Engineer: The target is a Phi ETA-like protein, or possibly one domain of it.
Target sequence: MAILEKYYLYRPDGTEEIKVEKRKPNVNTVKTLTGAHFSEETKEMTDSNLKHFKATYGLLYEEELGLQSTIFDI
The starting binder is an antibody Fv: VH: DVQLKQSGSSLVQPSQSLSVTCTVSGFSLTRLPIHWVRQSPGKGLEWLGVIFTGESEDYNAAFISRLSITKDNSKSQVFFKMNSLQARDTAIYYCARKRISYYFGDAFAYWGQGTSVTVSS VL: DIQVTQTPSSLSASLGGKVTITCKTSQDINSDLAWYQHKPGKGPRLLIHYKLRLQPGIPSRFSGSGSGRDYSFSISNLEPEDIATYYCLQNWDDYTFGGGTKLEIK

Predicted structure:
């Protein structure tokens, strides 16, 4: 099955890697590679819920990891 | 020992504004969002909005024109303001936080005690 | 916009009995649904969350079932403490609560 989009999200400290795969419009398969109680778990999310999930946990795209150190230059 | 403590009950006249403060402990507002939900006689529970760990917010479309959620991370306080109250806005207003989990299944597990708001007719 | 229809709106049952409450949604929500107990003067209490998983510390006499657009919540061995209003919440696309079910025990 074709993958429309694939990327990773990271916790701000870089300790966890969360895989995102989109195979249908507005449906994202989100996979955590670590967890407090489980080895691996997946959940499907809409685009809107994925944005909320990312914002809820402060997750970052790979390119955003470097930008956190530049929050101000006043 | 997660706690969410809300400012006390209010009697509000029509067209005036409501302000509620939610003071949190046991976690940092830089790490977890705070949501707002109300319970009214006419509509039961309604989700109102959220303030995320950054500076972003999201609101229920029915309230977006008159609702503002802000916070002060250093004081562990979230500020809920709703303008232009009418009788239908009589409700108990709650701040809430999702269960912290590194796996799926997050839901609103921690709630403030509620702030009873009566809008006089 | 996902609509949630919760039934019944009120219900009365005997101690030790069993009740079932249903939530129907306007679209498939992939079991992204929670159940809450709400008593006056307190915030709602989470009972069941995503994939019908029981919240830690909640007795197993509370249970959820269903999939797709049709979900059920049951309480067996009813106790006086179960007098409350119960709500479902869909979390698939934004947040929509059901209308609630007021439970009384006779």
């Amino acid at each position: 099955m074709a993958i429309l989009e694939k990327y990773y999200l990271y916790r701000p400290d870089g300790t966890e890697e969360i895989k995102v795969e989109k195979r249908k419009p507005n449906v994202n398969t989100v996979k955590t590679l670590t967890g407090a109680h489980f080895s691996e778990e997946t959940k499907e999310m809409t685009d809107s819920n994925l944005k909320h999930f990312k914002a809820t946990y402060g997750l970052l795209y790979e390119e955003e990891l470097g930008l956190q150190s530049t929050i101000f230059d006043i | 020992d997660v706690q969410l403590k809300q400012s006390g009950s209010s009697l509000v006249q029509p067209s005036q504004s409501l302000s509620v403060t939610c003071t949190v402990s046991g976690f940092s507002l830089t790490r977890l969002p705070i949501h707002w939900v109300r319970q009214s006689p006419g509509k039961g529970l309604e989700w109102l909005g959220v303030i995320f760990t950054g500076e972003s917010e999201d609101y229920n479309a029915a309230f977006i024109s008159r609702l503002s959620i802000t916070k002060d991370n250093s004081k562990s306080q979230v500020f809920f303001k709703m303008n232009s109250l009418q009788a239908r806005d009589t409700a108990i207003y709650y701040c809430a936080r999702k269960r912290i989990s590194y796996y799926f299944g997050d839901a609103f597990a921690y709630w403030g005690q509620g702030t009873s708001v009566t809008v006089s007719s | 916009d996902i609509q949630v229809t919760q039934t019944p709106s009120s219900l009365s049952a005997s101690l030790g009995g069993k009740v079932t409450i249903t939530c129907k949604t306007s679209q498939d929500i992939n079991s992204d649904l929670a159940w809450y107990q709400h008593k006056p003067g307190k915030g709602p209490r989470l009972l069941i969350h995503y994939k019908l998983r029981l919240q830690p510390g909640i007795p197993s006499r509370f249970s959820g079932s269903g999939s797709g657009r049709d979900y059920s919540f049951s309480i067996s061995n009813l106790e006086p403490e179960d007098i409350a209003t119960y709500y479902c919440l869909q979390n698939w696309d934004d947040y929509t609560f059901g209308g609630g079910t007021k439970l009384e025990i006779k």
Where does it sit?

Analyst: Across a strand around Glu41 to Met45 and a helix around Ser48 to Tyr57. Unprefixed residues are the target's; H: and L: mark the antibody's heavy and light chains, each numbered sequentially. All structures and binding effects here are computed, and none is measured. Each mutant is built on and compared with the baseline, the best design so far.

Engineer: Classify the predicted effect of L:Tyr50→Met + L:Arg53→His on binding: increased, decreased or unchanged?

Analyst: Sharply decreased. In the baseline's CDR-L2, L:Tyr50 rests against Lys43 and L:Arg53 forms a salt bridge with Glu41. Mostly neutral histidine would replace that bridge poorly, but the mutant has no reliable pose to check.

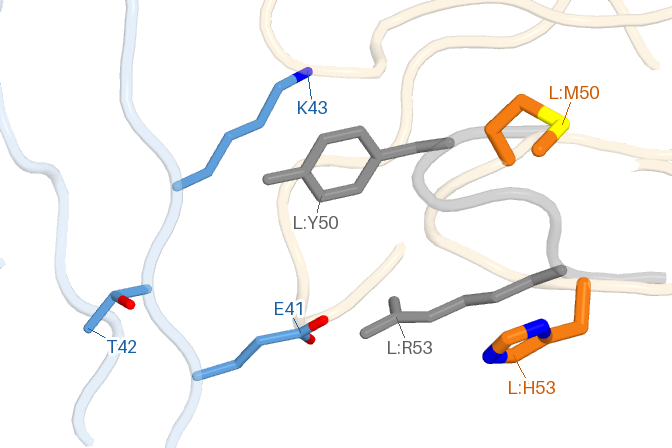
L:Tyr50→Met + L:Arg53→His overlaid on the baseline near Glu41 and Lys43, with old side chains gray, new ones orange and target residues blue. These views use one predicted model apiece and draw its polar contacts as dashes; the text goes by what most predictions agree on, which may be fewer bonds.

Engineer: Is H:Ser101→Lys + H:Tyr102→Met predicted to be the better binder?

Analyst: No, predicted worse. In CDR-H3, H:Ser101 grazes Tyr57 and H:Tyr102 lies against Arg11. Lysine might repel that arginine, though the new placement is uncertain.

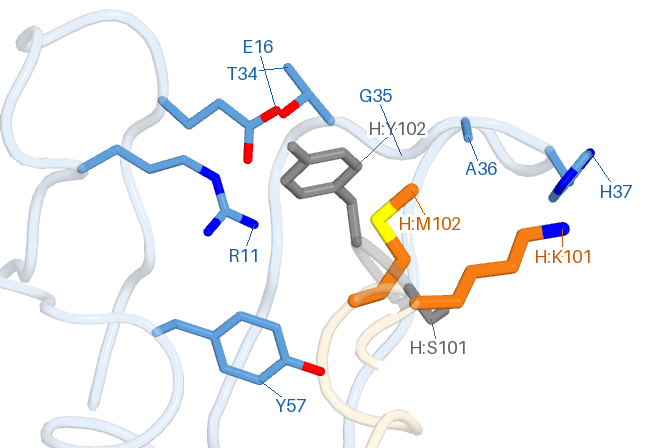
H:Ser101→Lys + H:Tyr102→Met overlaid near Arg11 and Tyr57.

Engineer: Would it bind better or worse after L:Asp93→Lys + L:Tyr95→Phe?

Analyst: Far worse, the prediction says. In CDR-L3, L:Asp93 sits against Thr46 and L:Tyr95 brushes His52. The changes reverse a charge and remove a hydroxyl; without a dependable pose, either could be responsible.

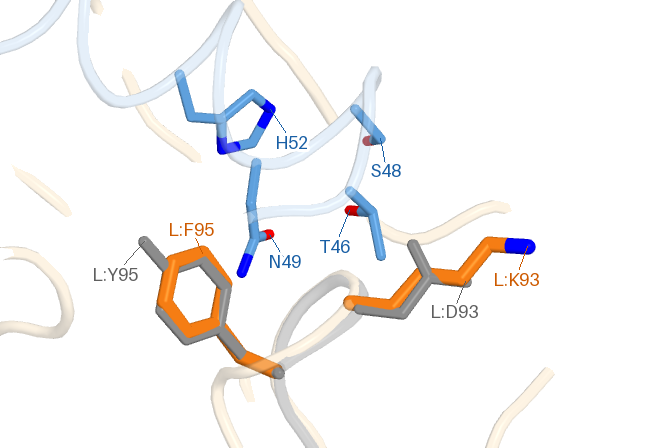
L:Asp93→Lys + L:Tyr95→Phe overlaid near Thr46 and His52.

Engineer: What's the verdict on H:Pro33→Ser + L:Asp93→His?

Analyst: Unfavourable, with weaker predicted binding. H:Pro33, in CDR-H1, meets Thr56. Losing its rigid ring or the aspartate beside Thr46 may unsettle the fit, but the new contacts are unresolved.

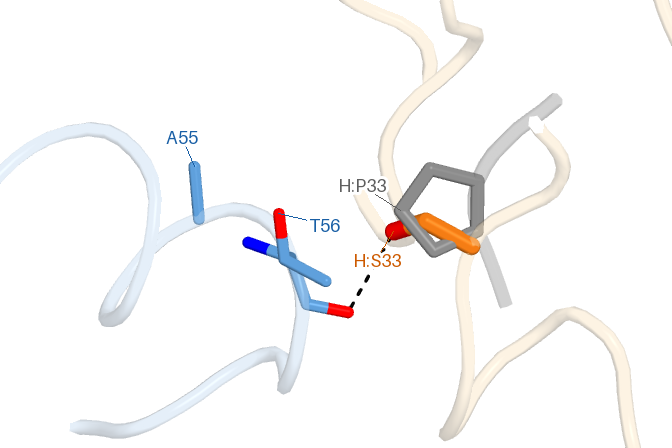
H:Pro33→Ser beside Ala55 and Thr56.

Engineer: After H:Tyr102→Arg + L:Tyr95→Arg, does it attach better?

Analyst: No, it is expected to attach much less well. Positive charges replace the rings near Arg11 and His52. Repulsion is plausible, though no trustworthy pose emerges.

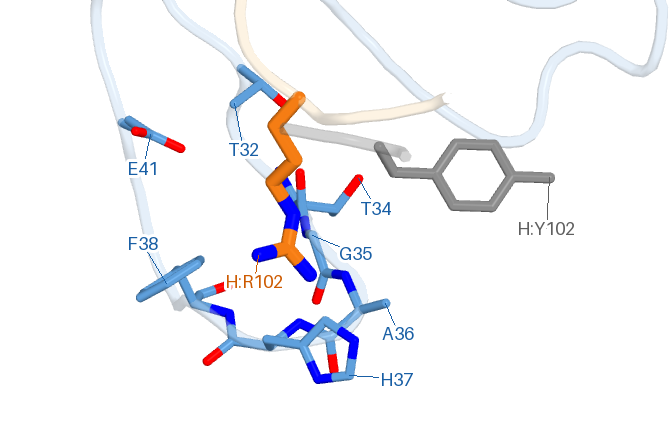
H:Tyr102→Arg overlaid near His37, Phe38 and Glu41.

Engineer: By your best estimate, does H:Ser101→His + H:Tyr102→Asn strengthen, weaken or preserve binding?

Analyst: Weakens, by this estimate. The serine near Tyr57 grows while the tyrosine against Arg11 shrinks. The pose is too uncertain to say which matters, so the starting design remains the baseline.

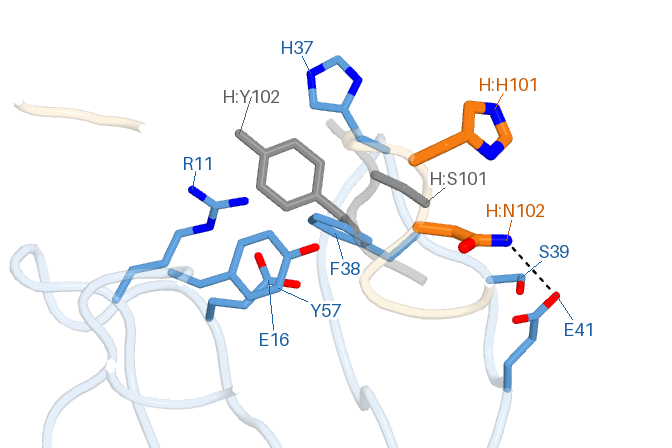
H:Ser101→His + H:Tyr102→Asn near Arg11, Phe38 and Tyr57.

Engineer: How would you classify L:Asp94→Leu?

Analyst: Predicted binding increases. The aspartate hydrogen-bonds to Ser48. Leucine instead nestles against Ser48 and His52, and its backbone hydrogen-bonds to Asn49. This face of the helix seems to reward nonpolar coverage over a charged group that is costly to bury. The mutant becomes the baseline.

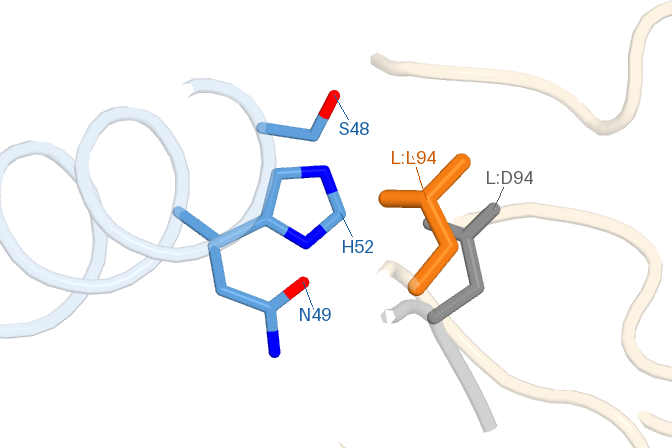
L:Asp94→Leu beside Ser48, Asn49 and His52.

Engineer: Is L:Tyr95→Val predicted to be better?

Analyst: No, far worse, with no credible pose. The tyrosine's light touch on His52 hardly explains that. It may support CDR-L3 or the pairing of the chains.

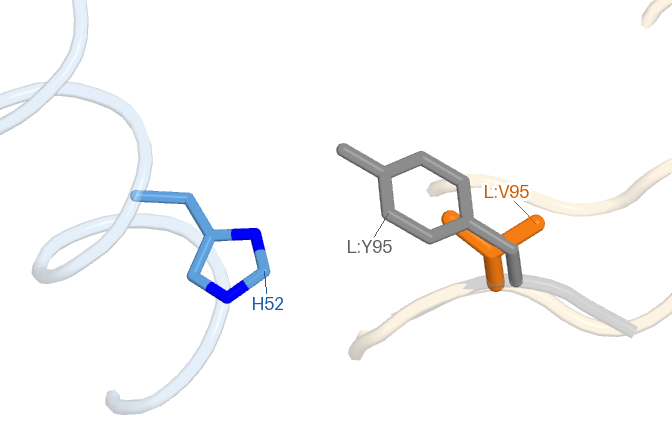
L:Tyr95→Val overlaid near His52.

Engineer: Better or worse after H:Ile100→Phe + H:Gly105→Phe?

Analyst: Better, as modelled. H:Phe100 keeps the isoleucine's contact with Tyr57, and H:Phe105 leans on Glu41, where glycine had no lasting contact. H:Tyr103 also gains Ile18, Phe53 and Tyr57. The rings probably help CDR-H3 fill out the site, though neither earns the credit alone. Both join the baseline.

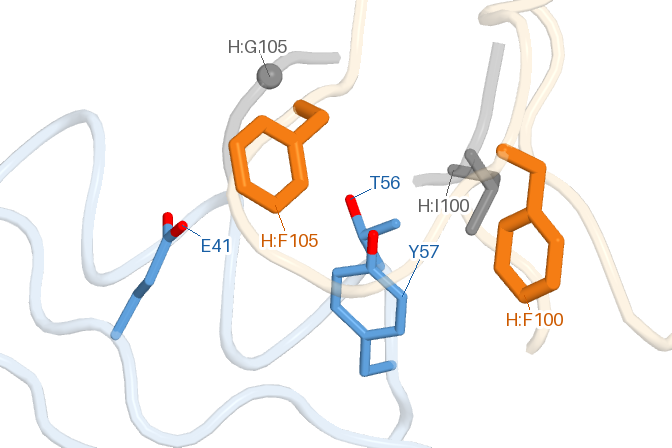
H:Ile100→Phe + H:Gly105→Phe near Glu41, Thr56 and Tyr57.

Engineer: What's the verdict on L:Asp93→Ser + L:Leu94→Ile?

Analyst: Strongly unfavourable for predicted binding. Isoleucine retains leucine's contacts, while serine trades firm contact with Thr46 for glancing ones with Thr46 and Asn49. That casts suspicion on losing L:Asp93, but isoleucine's different branching could also strain the loop.

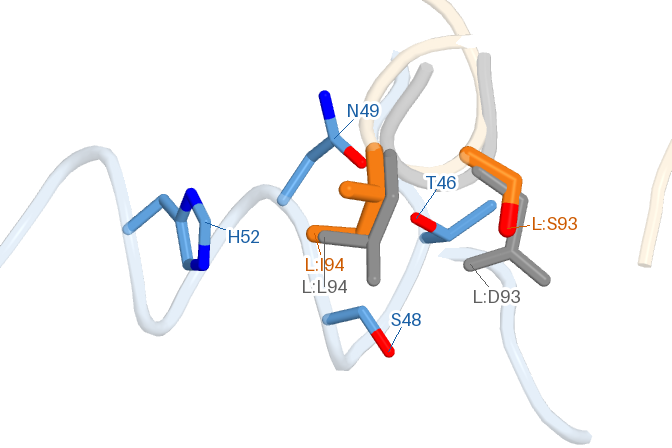
L:Asp93→Ser + L:Leu94→Ile near Thr46, Ser48, Asn49 and His52.

Engineer: Does it attach better after H:Phe52→Tyr + L:Asn91→Gln?

Analyst: No, far less well in the prediction. H:Phe52, in CDR-H2, covers His52 and Ala55, and L:Asn91 makes a backbone hydrogen bond with Asn49. Both side chains lengthen, perhaps crowding the helix, but no clear pose shows it.

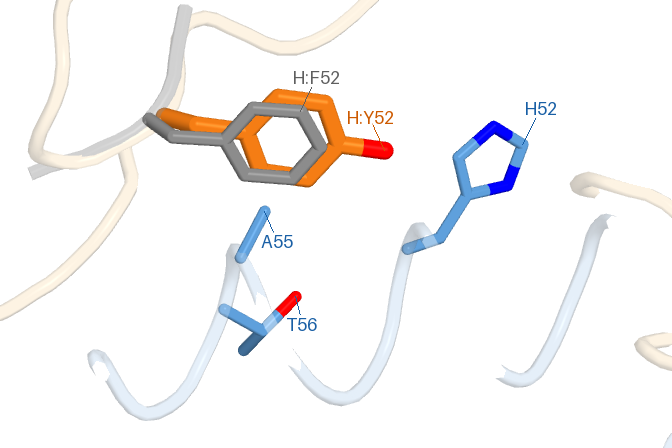
H:Phe52→Tyr beside His52, Ala55 and Thr56.

Engineer: What's your estimate for H:Phe52→Gln + H:Tyr103→Met?

Analyst: It greatly weakens predicted binding. Two rings go: one on the helix, and one touching Ile18, Thr32, Phe38, Phe53 and Tyr57. Polar glutamine may suit the surface by Ala55 poorly, though the mutant's placement is unreliable.

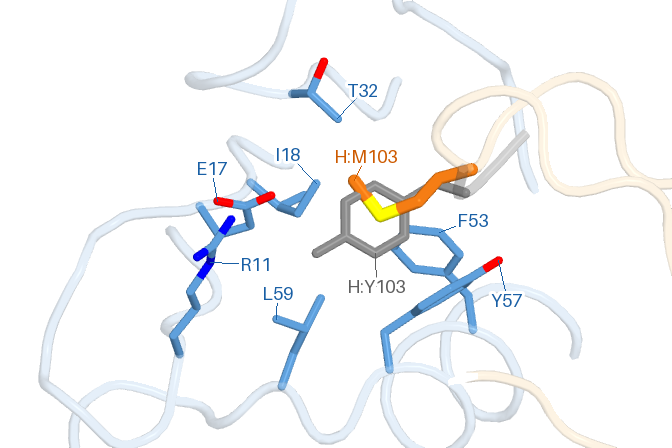
H:Tyr103→Met near Ile18, Thr32, Phe53 and Tyr57.

Engineer: Classify H:Phe52→Tyr + H:Phe104→Gln.

Analyst: Predicted binding is greatly decreased. H:Phe104 fills a pocket lined by Val30, Thr32, Met45, Phe53 and the stretch from Glu41 to Lys43. Burying an amide there would probably be costly, but there is no settled pose, and H:Tyr52 may contribute.

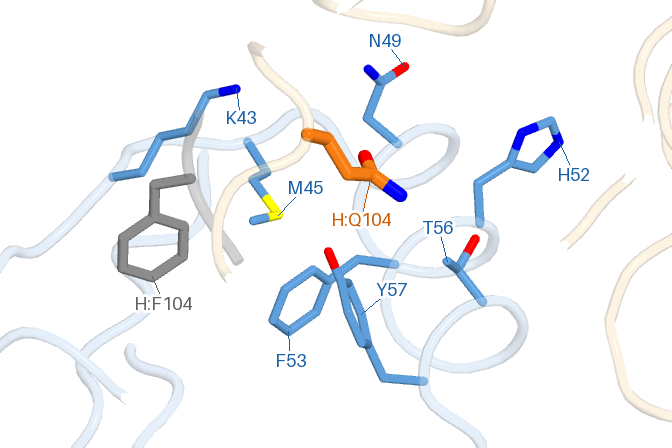
H:Phe104→Gln overlaid near Lys43, Met45 and Phe53.

Engineer: Is H:Pro33→Ser + L:Leu94→Phe the better binder?

Analyst: No, predicted far worse. H:Ser33 adds hydrogen bonds to Thr56's backbone, while L:Phe94 keeps Asn49 and His52 but loses Ser48. The antibody shifts, gaining contacts with Tyr57 and Glu44 as H:Tyr103 leaves Ile18, Thr32 and Phe53. The extra hydrogen bonds apparently don't repay the disturbed packing.

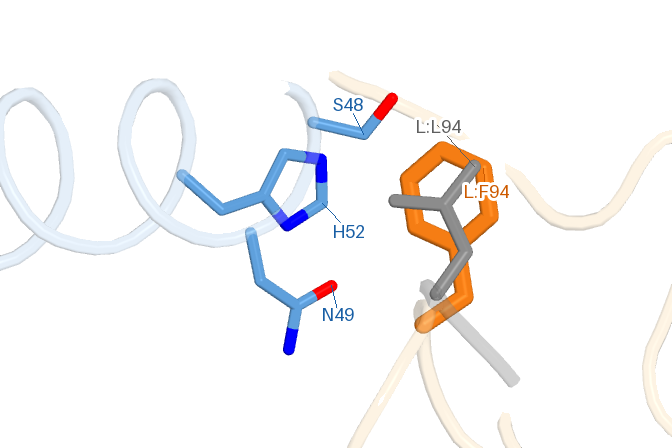
L:Leu94→Phe beside Ser48, Asn49 and His52.

Engineer: Better or worse after H:Thr30→Glu + H:Tyr102→Thr?

Analyst: Neither, it is predicted to be similar. CDR-H1 loses a faint touch on Ile74, and H:Tyr102's packing, now against Phe38, fades to a graze with threonine. Neither contact seems essential here. The baseline stays.

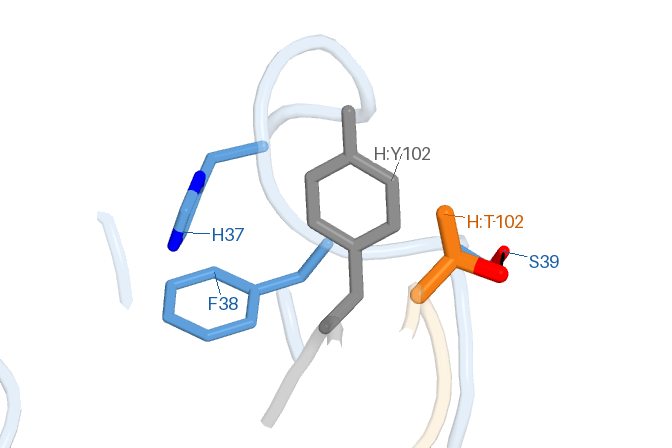
H:Tyr102→Thr near His37, Phe38 and Ser39.

Engineer: What's the verdict on H:Asp106→Glu?

Analyst: Neutral, with predicted binding about unchanged. The longer acid loses the hydrogen bond to Tyr57, while L:Asn30 gains one to Glu44. The old bond may be minor, or compensated. The baseline keeps aspartate.

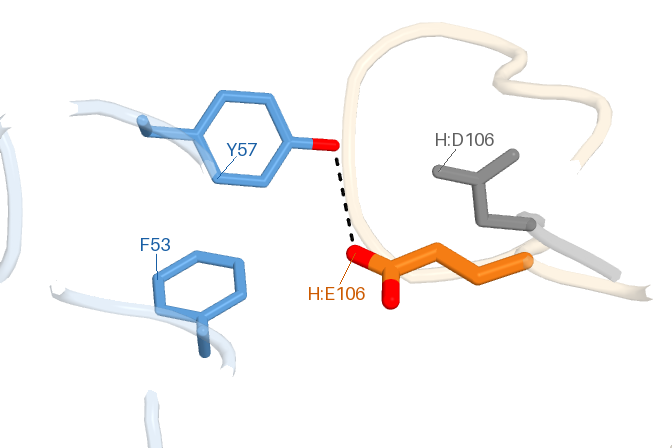
H:Asp106→Glu near Phe53 and Tyr57.

Engineer: Does it attach better after H:Tyr103→Ser + H:Phe104→Leu?

Analyst: Yes, it is predicted to attach better. H:Ser103 exchanges the tyrosine's broad packing for a hydrogen bond to Glu41. H:Leu104 fills the same pocket as phenylalanine and makes backbone hydrogen bonds with Glu41 and Lys43. H:Tyr102 gains a backbone pairing with Ser39 and contact with Tyr57, and H:Phe105 reaches Lys43, though L:Trp92 loses its backbone bond to Asn49. Together, the smaller side chains may let CDR-H3 settle along the strand. Both are carried forward.

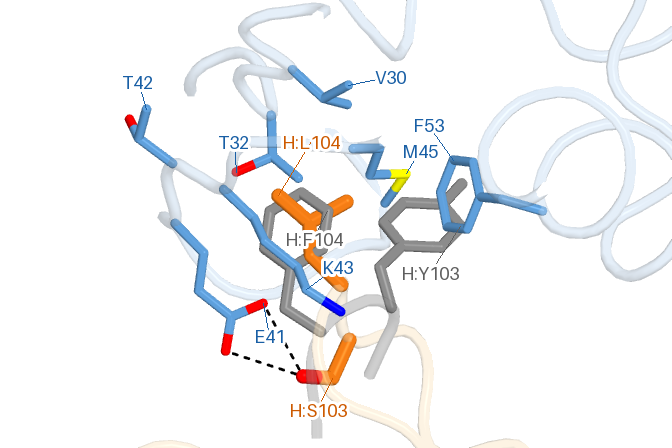
H:Tyr103→Ser + H:Phe104→Leu among Val30, Glu41, Lys43, Met45 and Phe53.

Engineer: Which design comes out best overall?

Analyst: That one, with a confidently modelled interface and far better predicted binding than the start. It carries L:Asp94→Leu + H:Ile100→Phe + H:Gly105→Phe + H:Tyr103→Ser + H:Phe104→Leu.
Its sequence: VH: DVQLKQSGSSLVQPSQSLSVTCTVSGFSLTRLPIHWVRQSPGKGLEWLGVIFTGESEDYNAAFISRLSITKDNSKSQVFFKMNSLQARDTAIYYCARKRFSYSLFDAFAYWGQGTSVTVSS VL: DIQVTQTPSSLSASLGGKVTITCKTSQDINSDLAWYQHKPGKGPRLLIHYKLRLQPGIPSRFSGSGSGRDYSFSISNLEPEDIATYYCLQNWDLYTFGGGTKLEIK

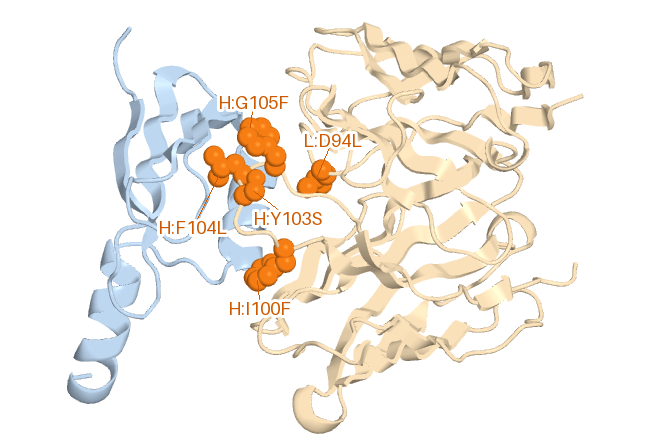
The whole final complex, with the target pale blue, the binder pale orange and side chains differing from the start as orange spheres.

Engineer: So what does this target want from a binder?

Analyst: The predictions favour a hydrophobic anchor, H:Leu104, in the pocket by Val30, Met45 and Phe53. Around it, small, polar H:Ser103 and the loop's backbone hydrogen-bond along Ser39 to Lys43, with aromatic H:Phe100 on Tyr57 and H:Phe105 on Glu41 and Lys43.

On the helix they favour nonpolar packing from L:Leu94, H:Phe52 and H:Pro33. L:Trp92 covers Glu44 to Thr46 and L:Asp32 pairs with Lys43, though neither is tested by a change.

They argue against replacing L:Tyr95 with valine. With less certainty, since these changes come in pairs, they also disfavour replacing L:Asp93 or H:Phe52, altering CDR-L2, adding positive charge at H:101 or H:102, and putting a polar side chain in the pocket.